Student: The target is a helix-turn-helix transcriptional regulator from Enterobacteriaceae.

Target sequence: MRPVHFSRYQLETAMSDTLMPITDVCAATGYKKPTIYEWMRDGKFPRPVKIGRSVRWPSSEVDAWIKDKITSCPRSGQQ

Starting nanobody, numbered sequentially along its chain: EVQLVESGGGVVQPGGSLRLSCVASRIDVEDDAIAWYRQTPGNQRDWLATIDDDGSTTYADSVKGRFTVSRDNAKNTVYLQMNSLRPEDTALYYCRDLFLDYWGQGTLVTVSS

Here is the predicted structure of the unmutated complex.
Amino acid sequence: MRPVHFSRYQLETAMSDTLMPITDVCAATGYKKPTIYEWMRDGKFPRPVKIGRSVRWPSSEVDAWIKDKITSCPRSGQQ
Amino acid sequence: EVQLVESGGGVVQPGGSLRLSCVASRIDVEDDAIAWYRQTPGNQRDWLATIDDDGSTTYADSVKGRFTVSRDNAKNTVYLQMNSLRPEDTALYYCRDLFLDYWGQGTLVTVSS
């Protein structure tokens, strides 16, 4: 099996973080603003970075949070 | 750098009212989530209320119906209206920029006869 060949553009995209507005954060997590903000104040959700007047969440941090919840929370029907 | 400055604290009798102000610089409060906290000696800071970027408000059960958070975007200021004050409300009151995790220096409220 030969190695996957990436163009310079694809390598840059695969290795770069993206900056999510709050609407994308809500869509990715499936939760609404009040819940996300409650978690942030309790230190249970990543905080955004400020870019000019805007705030954005690094996609890698949101993704890591999602993965942590998938692995650390009980699933329905388990004892 | 972002600065938050609380004011309006003082001494008030039980049953009285005070309005606290949180004036922000280098952020716009209308684009941020601003929360109020209070702290008594030897304890953690307790969350009281939040006004978020769309103007929605939330409150801790301990202050619902007595405290109201609001803002004035033209003055870049968030307010905490505190009514029906009790001696248990005596504390140092802080505002917090929730997104960027900046805190003000606090304003002291004393409820005493």
């Amino acid at each position: 099996m030969r190695p996957v060949h990436f163009s310079r553009y694809q390598l840059e995209t695969a290795m770069s973080d993206t900056l999510m507005p709050i609407t994308d954060v809500c869509a990715a997590t499936g939760y609404k603003k009040p819940t996300i903000y409650e978690w942030m104040r309790d230190g249970k959700f990543p905080r955004p970075v400020k870019i000019g007047r805007s705030v954005r969440w690094p996609s890698s941090e949101v993704d890591a949070w999602i993965k942590d919840k998938i692995t650390s929370c009980p699933r329905s029907g388990q004892q | 750098e972002v600065q938050l400055v609380e004011s309006g604290g003082g001494v008030v009798q039980p049953g009285g009212s005070l309005r606290l102000s949180c004036v922000a610089s280098r952020i716009d409060v209308e684009d941020d989530a601003i929360a109020w906290y209070r702290q008594t000696p030897g304890n953690q800071r307790d969350w009281l209320a939040t006004i978020d970027d769309d103007g929605s408000t939330t409150y801790a059960d301990s202050v619902k119906g007595r405290f109201t958070v609001s803002r004035d975007n033209a003055k870049n200021t968030v307010y905490l209206q505190m009514n029906s004050l009790r001696p248990e409300d005596t504390a140092l009151y802080y505002c917090r920029d929730l997104f960027l995790d900046y805190w003000g220096q606090g304003t002291l409220v004393t409820v005493s006869s």

The structures and binding outcomes here are all computed predictions, not measurements.

Is the predicted effect of D52V+L98Y on the nanobody's affinity positive, negative, or null?

Tutor: Negative, so the starting design remains the current lead. In the binder's CDR2 loop, V52 rests against target Y37 as the aspartate does. In CDR3, Y98 keeps leucine's contacts with target Y37, M40 and R41 but loses the backbone hydrogen bond to target R47. The larger ring may displace the loop, though either change could be responsible.

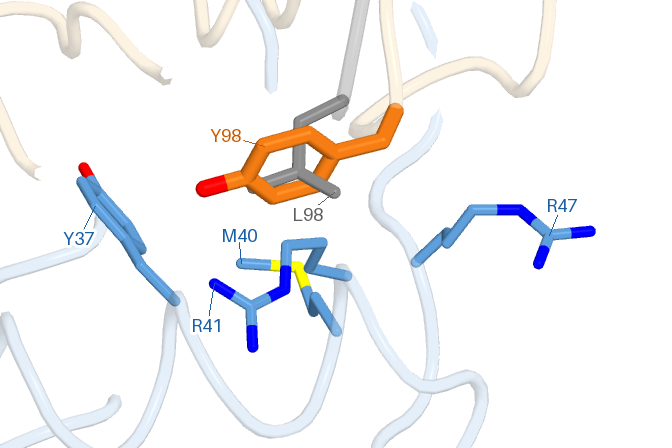
L98Y beside target Y37, M40, R41 and R47, with the old side chain gray, the new one orange and target residues blue. Throughout, dashed lines are the polar contacts of just the one model drawn; the description keeps to bonds found in a majority of the models.

Student: What happens to predicted binding if we go with D54N+F99D?

Tutor: It gets weaker. Neutral N54 in CDR2 gives up the salt bridge to target K33. In CDR3, F99 lies on a hydrophobic patch formed by target Y37, M40, P48 and V55; D99 hydrogen-bonds to that tyrosine but no longer reaches the methionine. Removing a charge pair and putting a charge on a greasy surface are both plausible costs.

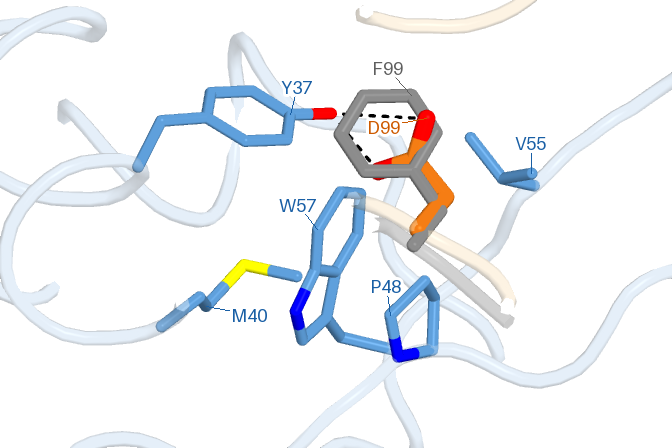
F99D with target Y37, M40, P48, V55 and W57.

Student: What's the computed binding verdict on R96K+F99E?

Tutor: Strongly unfavorable. In the current lead, R96 of CDR3 hydrogen-bonds to the backbone of target R41, while F99 covers the hydrophobic patch. The variant has no reliable modelled placement, so I can only infer that lysine replaces arginine poorly, that glutamate is unsuited to the patch, or both.

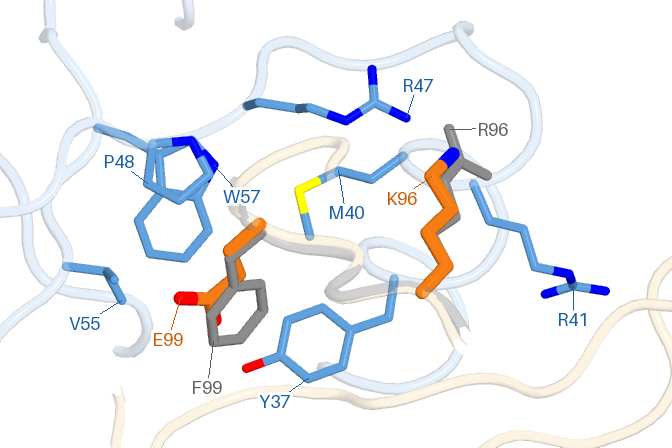
R96K+F99E laid onto the earlier design's pose, near target Y37, M40, R41, R47 and V55.

Student: Can L98H be regarded as beneficial for engaging the target?

Tutor: No, it is predicted to be highly detrimental. Binder L98 touches target Y37, M40 and R41, and with histidine there the complex cannot be modelled with confidence. This lone change shows that the position is sensitive, perhaps because a polar ring fits badly where an aliphatic side chain sits.

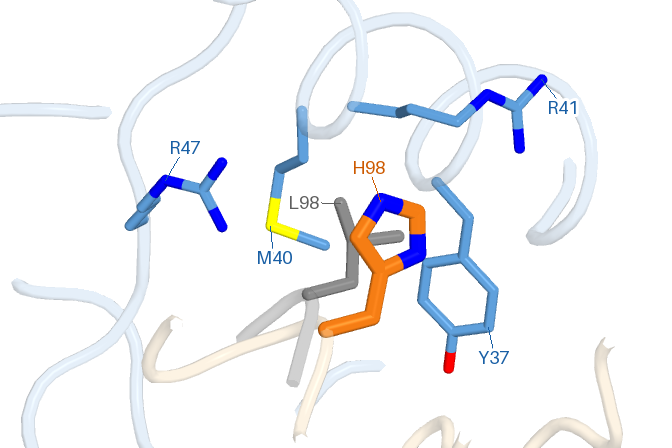
L98H with target Y37, M40, R41 and R47.

Student: Would you classify predicted binding with R96E+F99L as increased, decreased, or unchanged?

Tutor: Greatly decreased, with no dependable bound arrangement. Binder R96 lies near target R47, so reversing its charge might seem attractive. However, glutamate cannot donate arginine's hydrogen bond to the target backbone, and leucine offers the patch less surface than F99. Either could contribute.

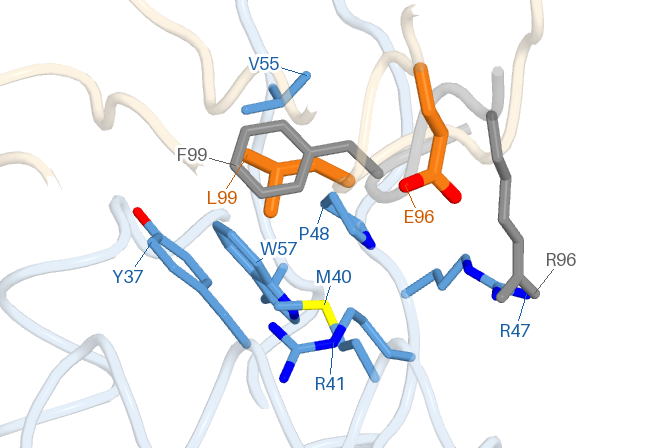
R96E+F99L near target Y37, M40, R41, R47 and V55.

Student: Is the modelled effect of L98P+L100Y on affinity positive, negative, or null?

Tutor: Strongly negative. In the current lead, L98 makes a backbone hydrogen bond to target R47, and its CDR3 neighbor L100 leans on target K50. Proline lacks an amide hydrogen and restricts the backbone, so it may disrupt this loop. The variant's placement is too uncertain to confirm that or to judge the tyrosine.

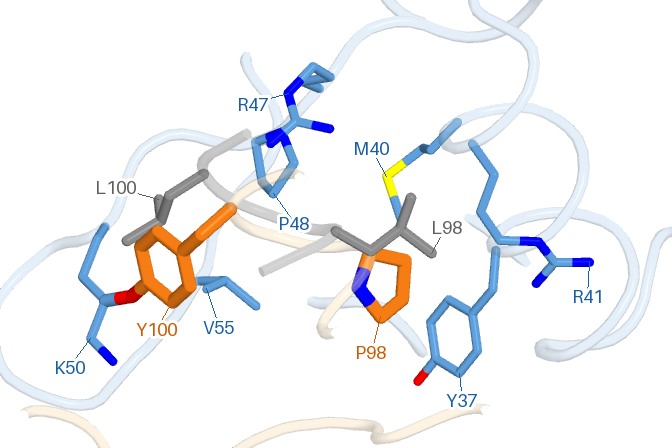
L98P+L100Y near target Y37, M40, R41, R47, P48 and K50.

Student: What happens to binding with D28T+D52L?

Tutor: Predicted binding is roughly unchanged, and the current lead stays. In CDR1, T28 loses aspartate's salt bridge to target R53 and only grazes it. Binder L52 keeps the contact with target Y37. Neither aspartate seems essential, unless a gain at one position hides a loss at the other.

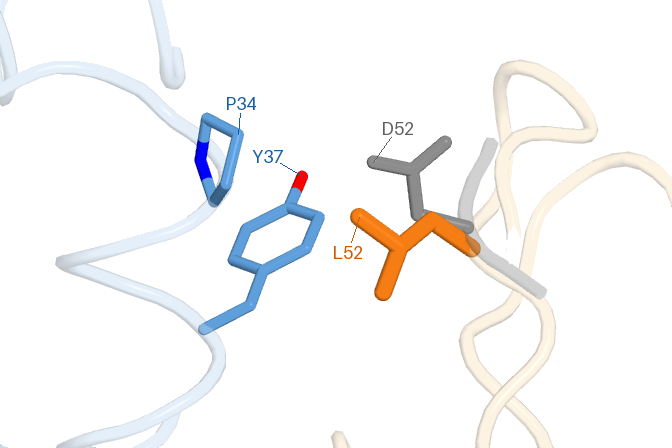
D52L with target P34 and Y37.

Student: What's the verdict on S56G+L100F?

Tutor: Favorable: predicted binding is stronger, and this variant becomes the current lead. Where L100 meets only target K50, F100 spreads across target P48, V49 and K50. Position 56 in CDR2 has no persistent target contact as serine or glycine. The broader aromatic surface is therefore the likelier explanation, although the glycine may matter indirectly.

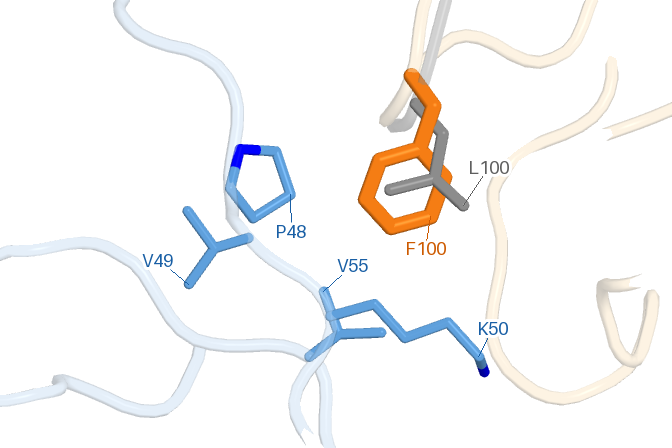
L100F with target P48, V49, K50 and V55.

Student: Can D53Y+L98I be considered beneficial?

Tutor: No, it is detrimental in the prediction. D53 in CDR2 forms a salt bridge with target K33 and a hydrogen bond with target Y37; Y53 trades both for contact with target I22. Binder I98 retains leucine's contact with target R41 and backbone bond to R47. The lost polar bonds look like the main cost, even though binder D52 now pairs with that lysine.

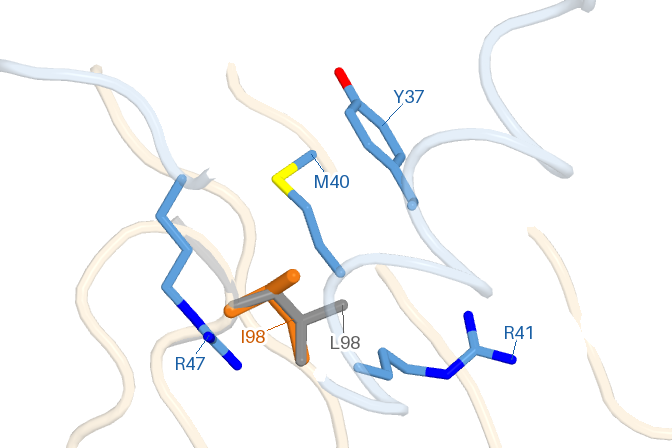
L98I with target Y37, M40, R41 and R47.

Student: Is expected binding increased, decreased, or unchanged by R96Y+F100K?

Tutor: Decreased. Binder Y96 hydrogen-bonds to target R47 in place of arginine's bond to the target R41 backbone. Binder K100 loses the ring's contacts with target P48 and V49 and touches only K50, another lysine. Reduced coverage and neighboring positive charges may both hurt, as may the exchanged hydrogen bond.

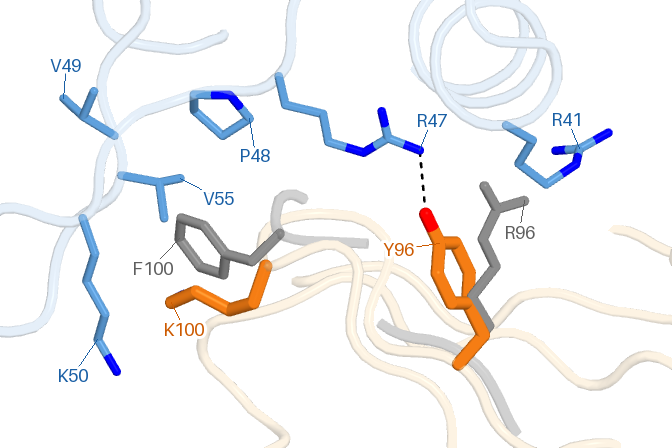
R96Y+F100K near target R41, R47, P48, V49 and K50.

Student: Is the effect of D52N+D53Y on predicted affinity positive, negative, or null?

Tutor: Negative, by a wide margin. Both aspartates contact target Y37 in the current lead, and D53 also pairs with target K33. No trustworthy pose emerges for the variant, but stripping negative charge from CDR2 beside that lysine is a reasonable suspect.

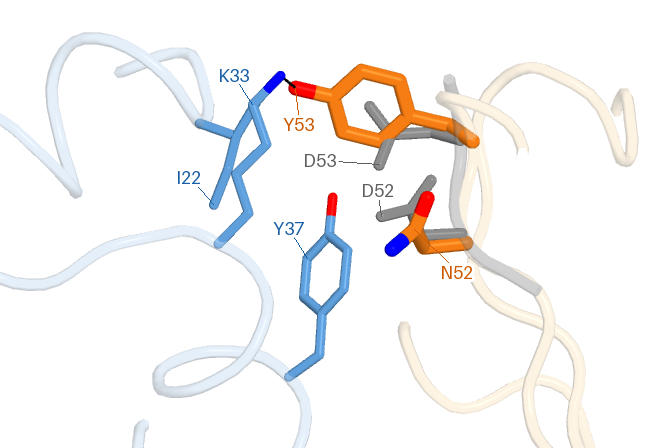
D52N+D53Y with target I22, K33 and Y37.

Student: What happens if we go with D52E+F99Y?

Tutor: Modelled binding gets much weaker. Binder E52 touches target K33 as well as Y37. Binder Y99 keeps the whole hydrophobic patch, which in the current lead includes target W57, and adds a hydrogen bond to target Y37. Meanwhile, binder D53 loses its own bond to that tyrosine, and F100 slips off target P48 and V49. The new groups may unsettle their neighbors, though the contacts hardly explain so large a drop.

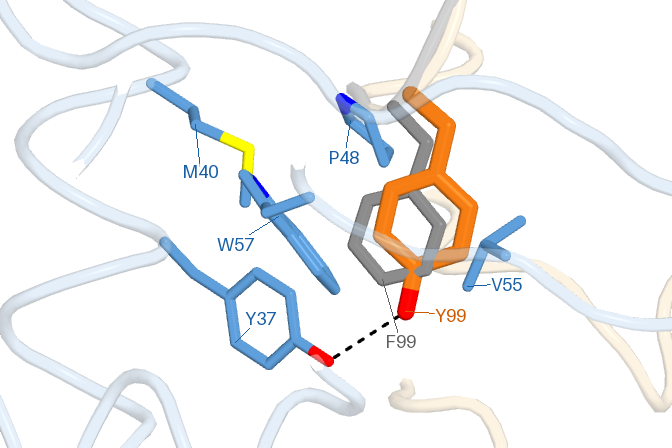
F99Y with target Y37, M40, P48, V55 and W57.

Student: What's the binding verdict on D52Y+L98W?

Tutor: Unfavorable: much weaker predicted binding. In the current lead, D52 sits against target Y37, while L98 touches target R41 and makes its backbone bond to R47. The variant cannot be placed reliably, so its contacts are unknown. Two bulky rings may simply need more room than these sites allow.

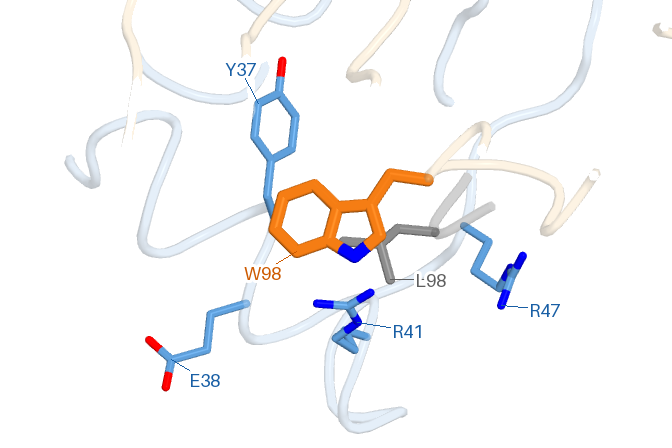
L98W with target Y37, E38, R41 and R47.

Student: Can F99L alone be regarded as beneficial?

Tutor: No, it is detrimental to predicted binding. Leucine reaches the same target residues as phenylalanine, namely Y37, M40, P48, V55 and W57, so a missing partner is not the explanation. Presumably the broad, flat ring fills this patch more snugly, and being hydrophobic is not enough.

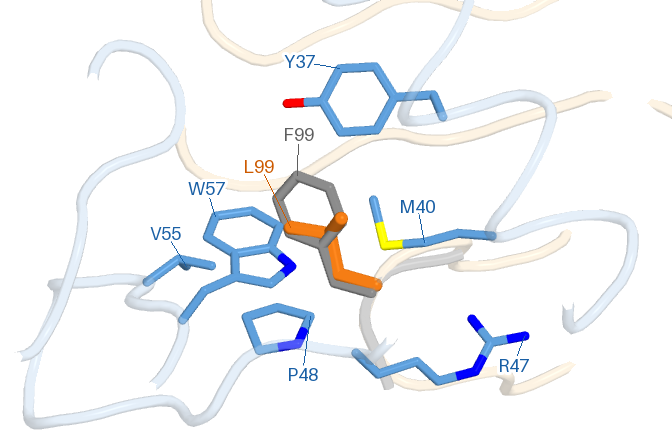
F99L with target Y37, M40, R47, P48, V55 and W57.

Student: Does D28Y leave computed binding increased, decreased, or unchanged?

Tutor: Increased, and the change joins S56G and L100F in the current lead. Binder Y28 packs against target R53 instead of forming a salt bridge with it, and binder R26 gains a backbone hydrogen bond to target K50. An aromatic ring can lie along an arginine side chain, which may be worth more here than the charge pair. That would also fit the lack of a gain in the variant carrying the small threonine, which hardly reaches the arginine.

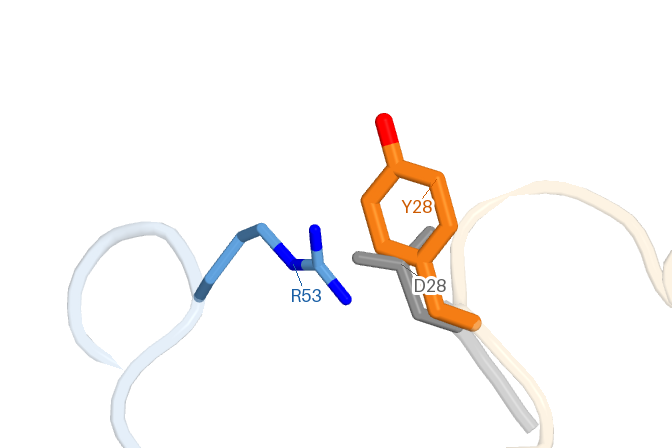
D28Y with target R53.

Student: Is the expected effect of D53N+F99I on affinity positive, negative, or null?

Tutor: Negative. Binder N53 only brushes target K33 and Y37, losing both the salt bridge and the hydrogen bond. Binder I99 holds on to target P48 and V55 but lets go of Y37, M40 and W57. New salt bridges appear, from binder D32 to target K50 and from binder D52 to target K33, but they apparently cannot make up for the losses.

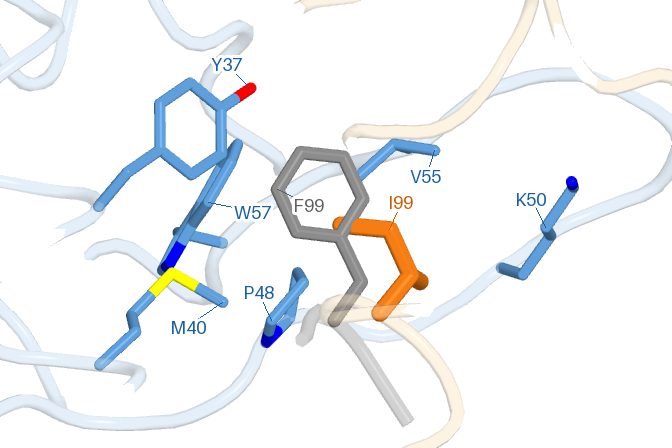
F99I with target Y37, M40, P48, K50, V55 and W57.

Student: What happens to modelled binding with D53E+L98V?

Tutor: It improves, and both changes enter the current lead. Binder E53 keeps the salt bridge to target K33 and the hydrogen bond to target Y37, and its longer chain also packs against both. Binder V98 retains the target R41 contact and the backbone bond to R47 while adding target M40. Elsewhere, binder D31 and D32 pair with target K50, and binder T50 hydrogen-bonds to target R41. A longer acid and a more compact hydrophobic residue may let the loops settle better, but their shares cannot be separated.

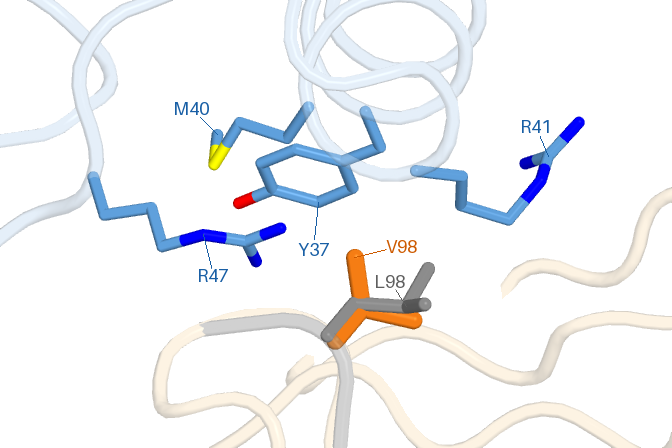
L98V with target Y37, M40, R41 and R47.

Student: What's the verdict on E53I+R96D?

Tutor: Very unfavorable in the prediction. Neither new residue keeps a lasting contact with the target. Position 53 loses its bonds to target K33 and Y37, and position 96 loses its bond to the target R41 backbone without gaining a salt bridge to R47. Binder D52 picks up a hydrogen bond to target Y37, but that seems a poor return for two polar anchors.

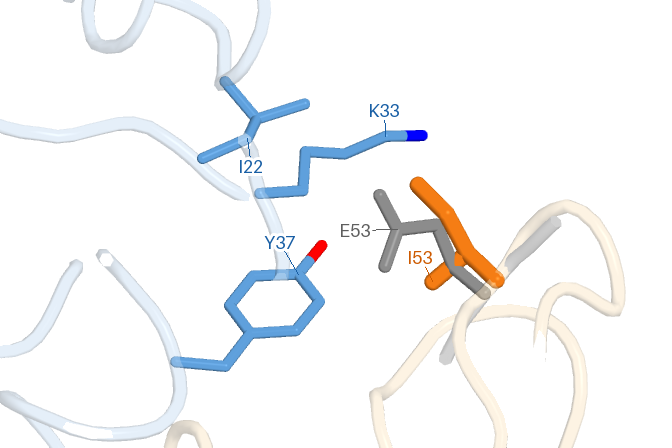
E53I with target I22, K33 and Y37.

Student: Can D54N+V98L be considered beneficial for engaging the target?

Tutor: No, it weakens predicted binding. Binder N54 again gives up the salt bridge to target K33. Binder L98 keeps valine's contacts and adds target Y37, yet binder D31 and D32 lose their salt bridges to target K50, and binder T50 loses its bond to target R41. Those three bonds arrive with the valine variant and vanish here, hinting that the smaller residue helps the binder sit well. The missing charge could also account for the decline.

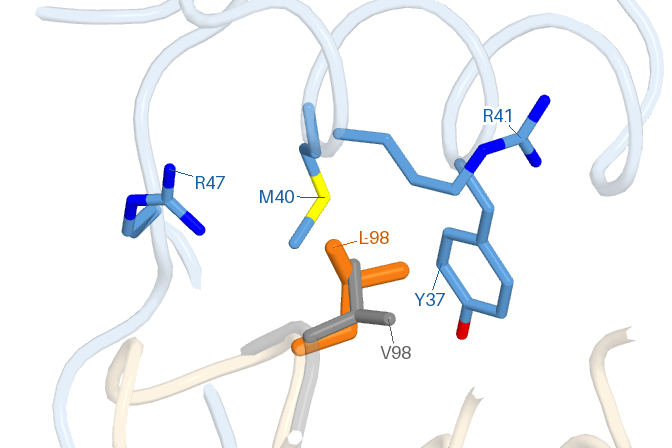
V98L with target Y37, M40, R41 and R47.

Student: Which design comes out best overall?

Tutor: The one carrying D28Y+D53E+S56G+L98V+L100F. It is predicted to bind far better than the starting nanobody, and its interface is modelled with confidence.

Final sequence: EVQLVESGGGVVQPGGSLRLSCVASRIYVEDDAIAWYRQTPGNQRDWLATIDEDGGTTYADSVKGRFTVSRDNAKNTVYLQMNSLRPEDTALYYCRDVFFDYWGQGTLVTVSS

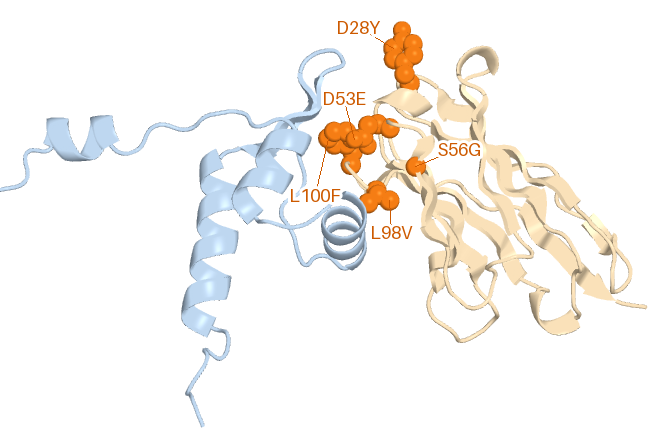
The whole final complex, with the target pale blue, the binder pale orange and the side chains that differ from the start as orange spheres.

Student: So what does this target want from a binder?

Tutor: The predictions favor a closely fitted hydrophobic CDR3 with acidic residues nearby. At the center, binder F99 covers target Y37, M40, P48, V55 and W57, and every variant that replaces it fares worse. Next to it, the best design has a second phenylalanine at 100, lying across target P48, V49 and K50, and a compact valine at 98 that preserves the backbone bond to target R47.

Around that core, the models favor acids facing the target's lysines: glutamate at 53 and aspartate at 54 for target K33, with binder D31 and D32 meeting target K50. Binder D52 joins the first group, though it seems to tolerate leucine. Charge pairing is not always preferred, since tyrosine at 28 does better than aspartate against target R53. Binder R96 appears worth keeping for its bond to the target R41 backbone despite the like charge nearby, although no variant changes it alone.

The predictions argue against aromatic rings or proline at 98, charged side chains at 99 or 100, and removing the negative charge at 53 or 54. Most of those warnings rest on paired changes; the firmest, from single changes, are against histidine at 98 and leucine at 99.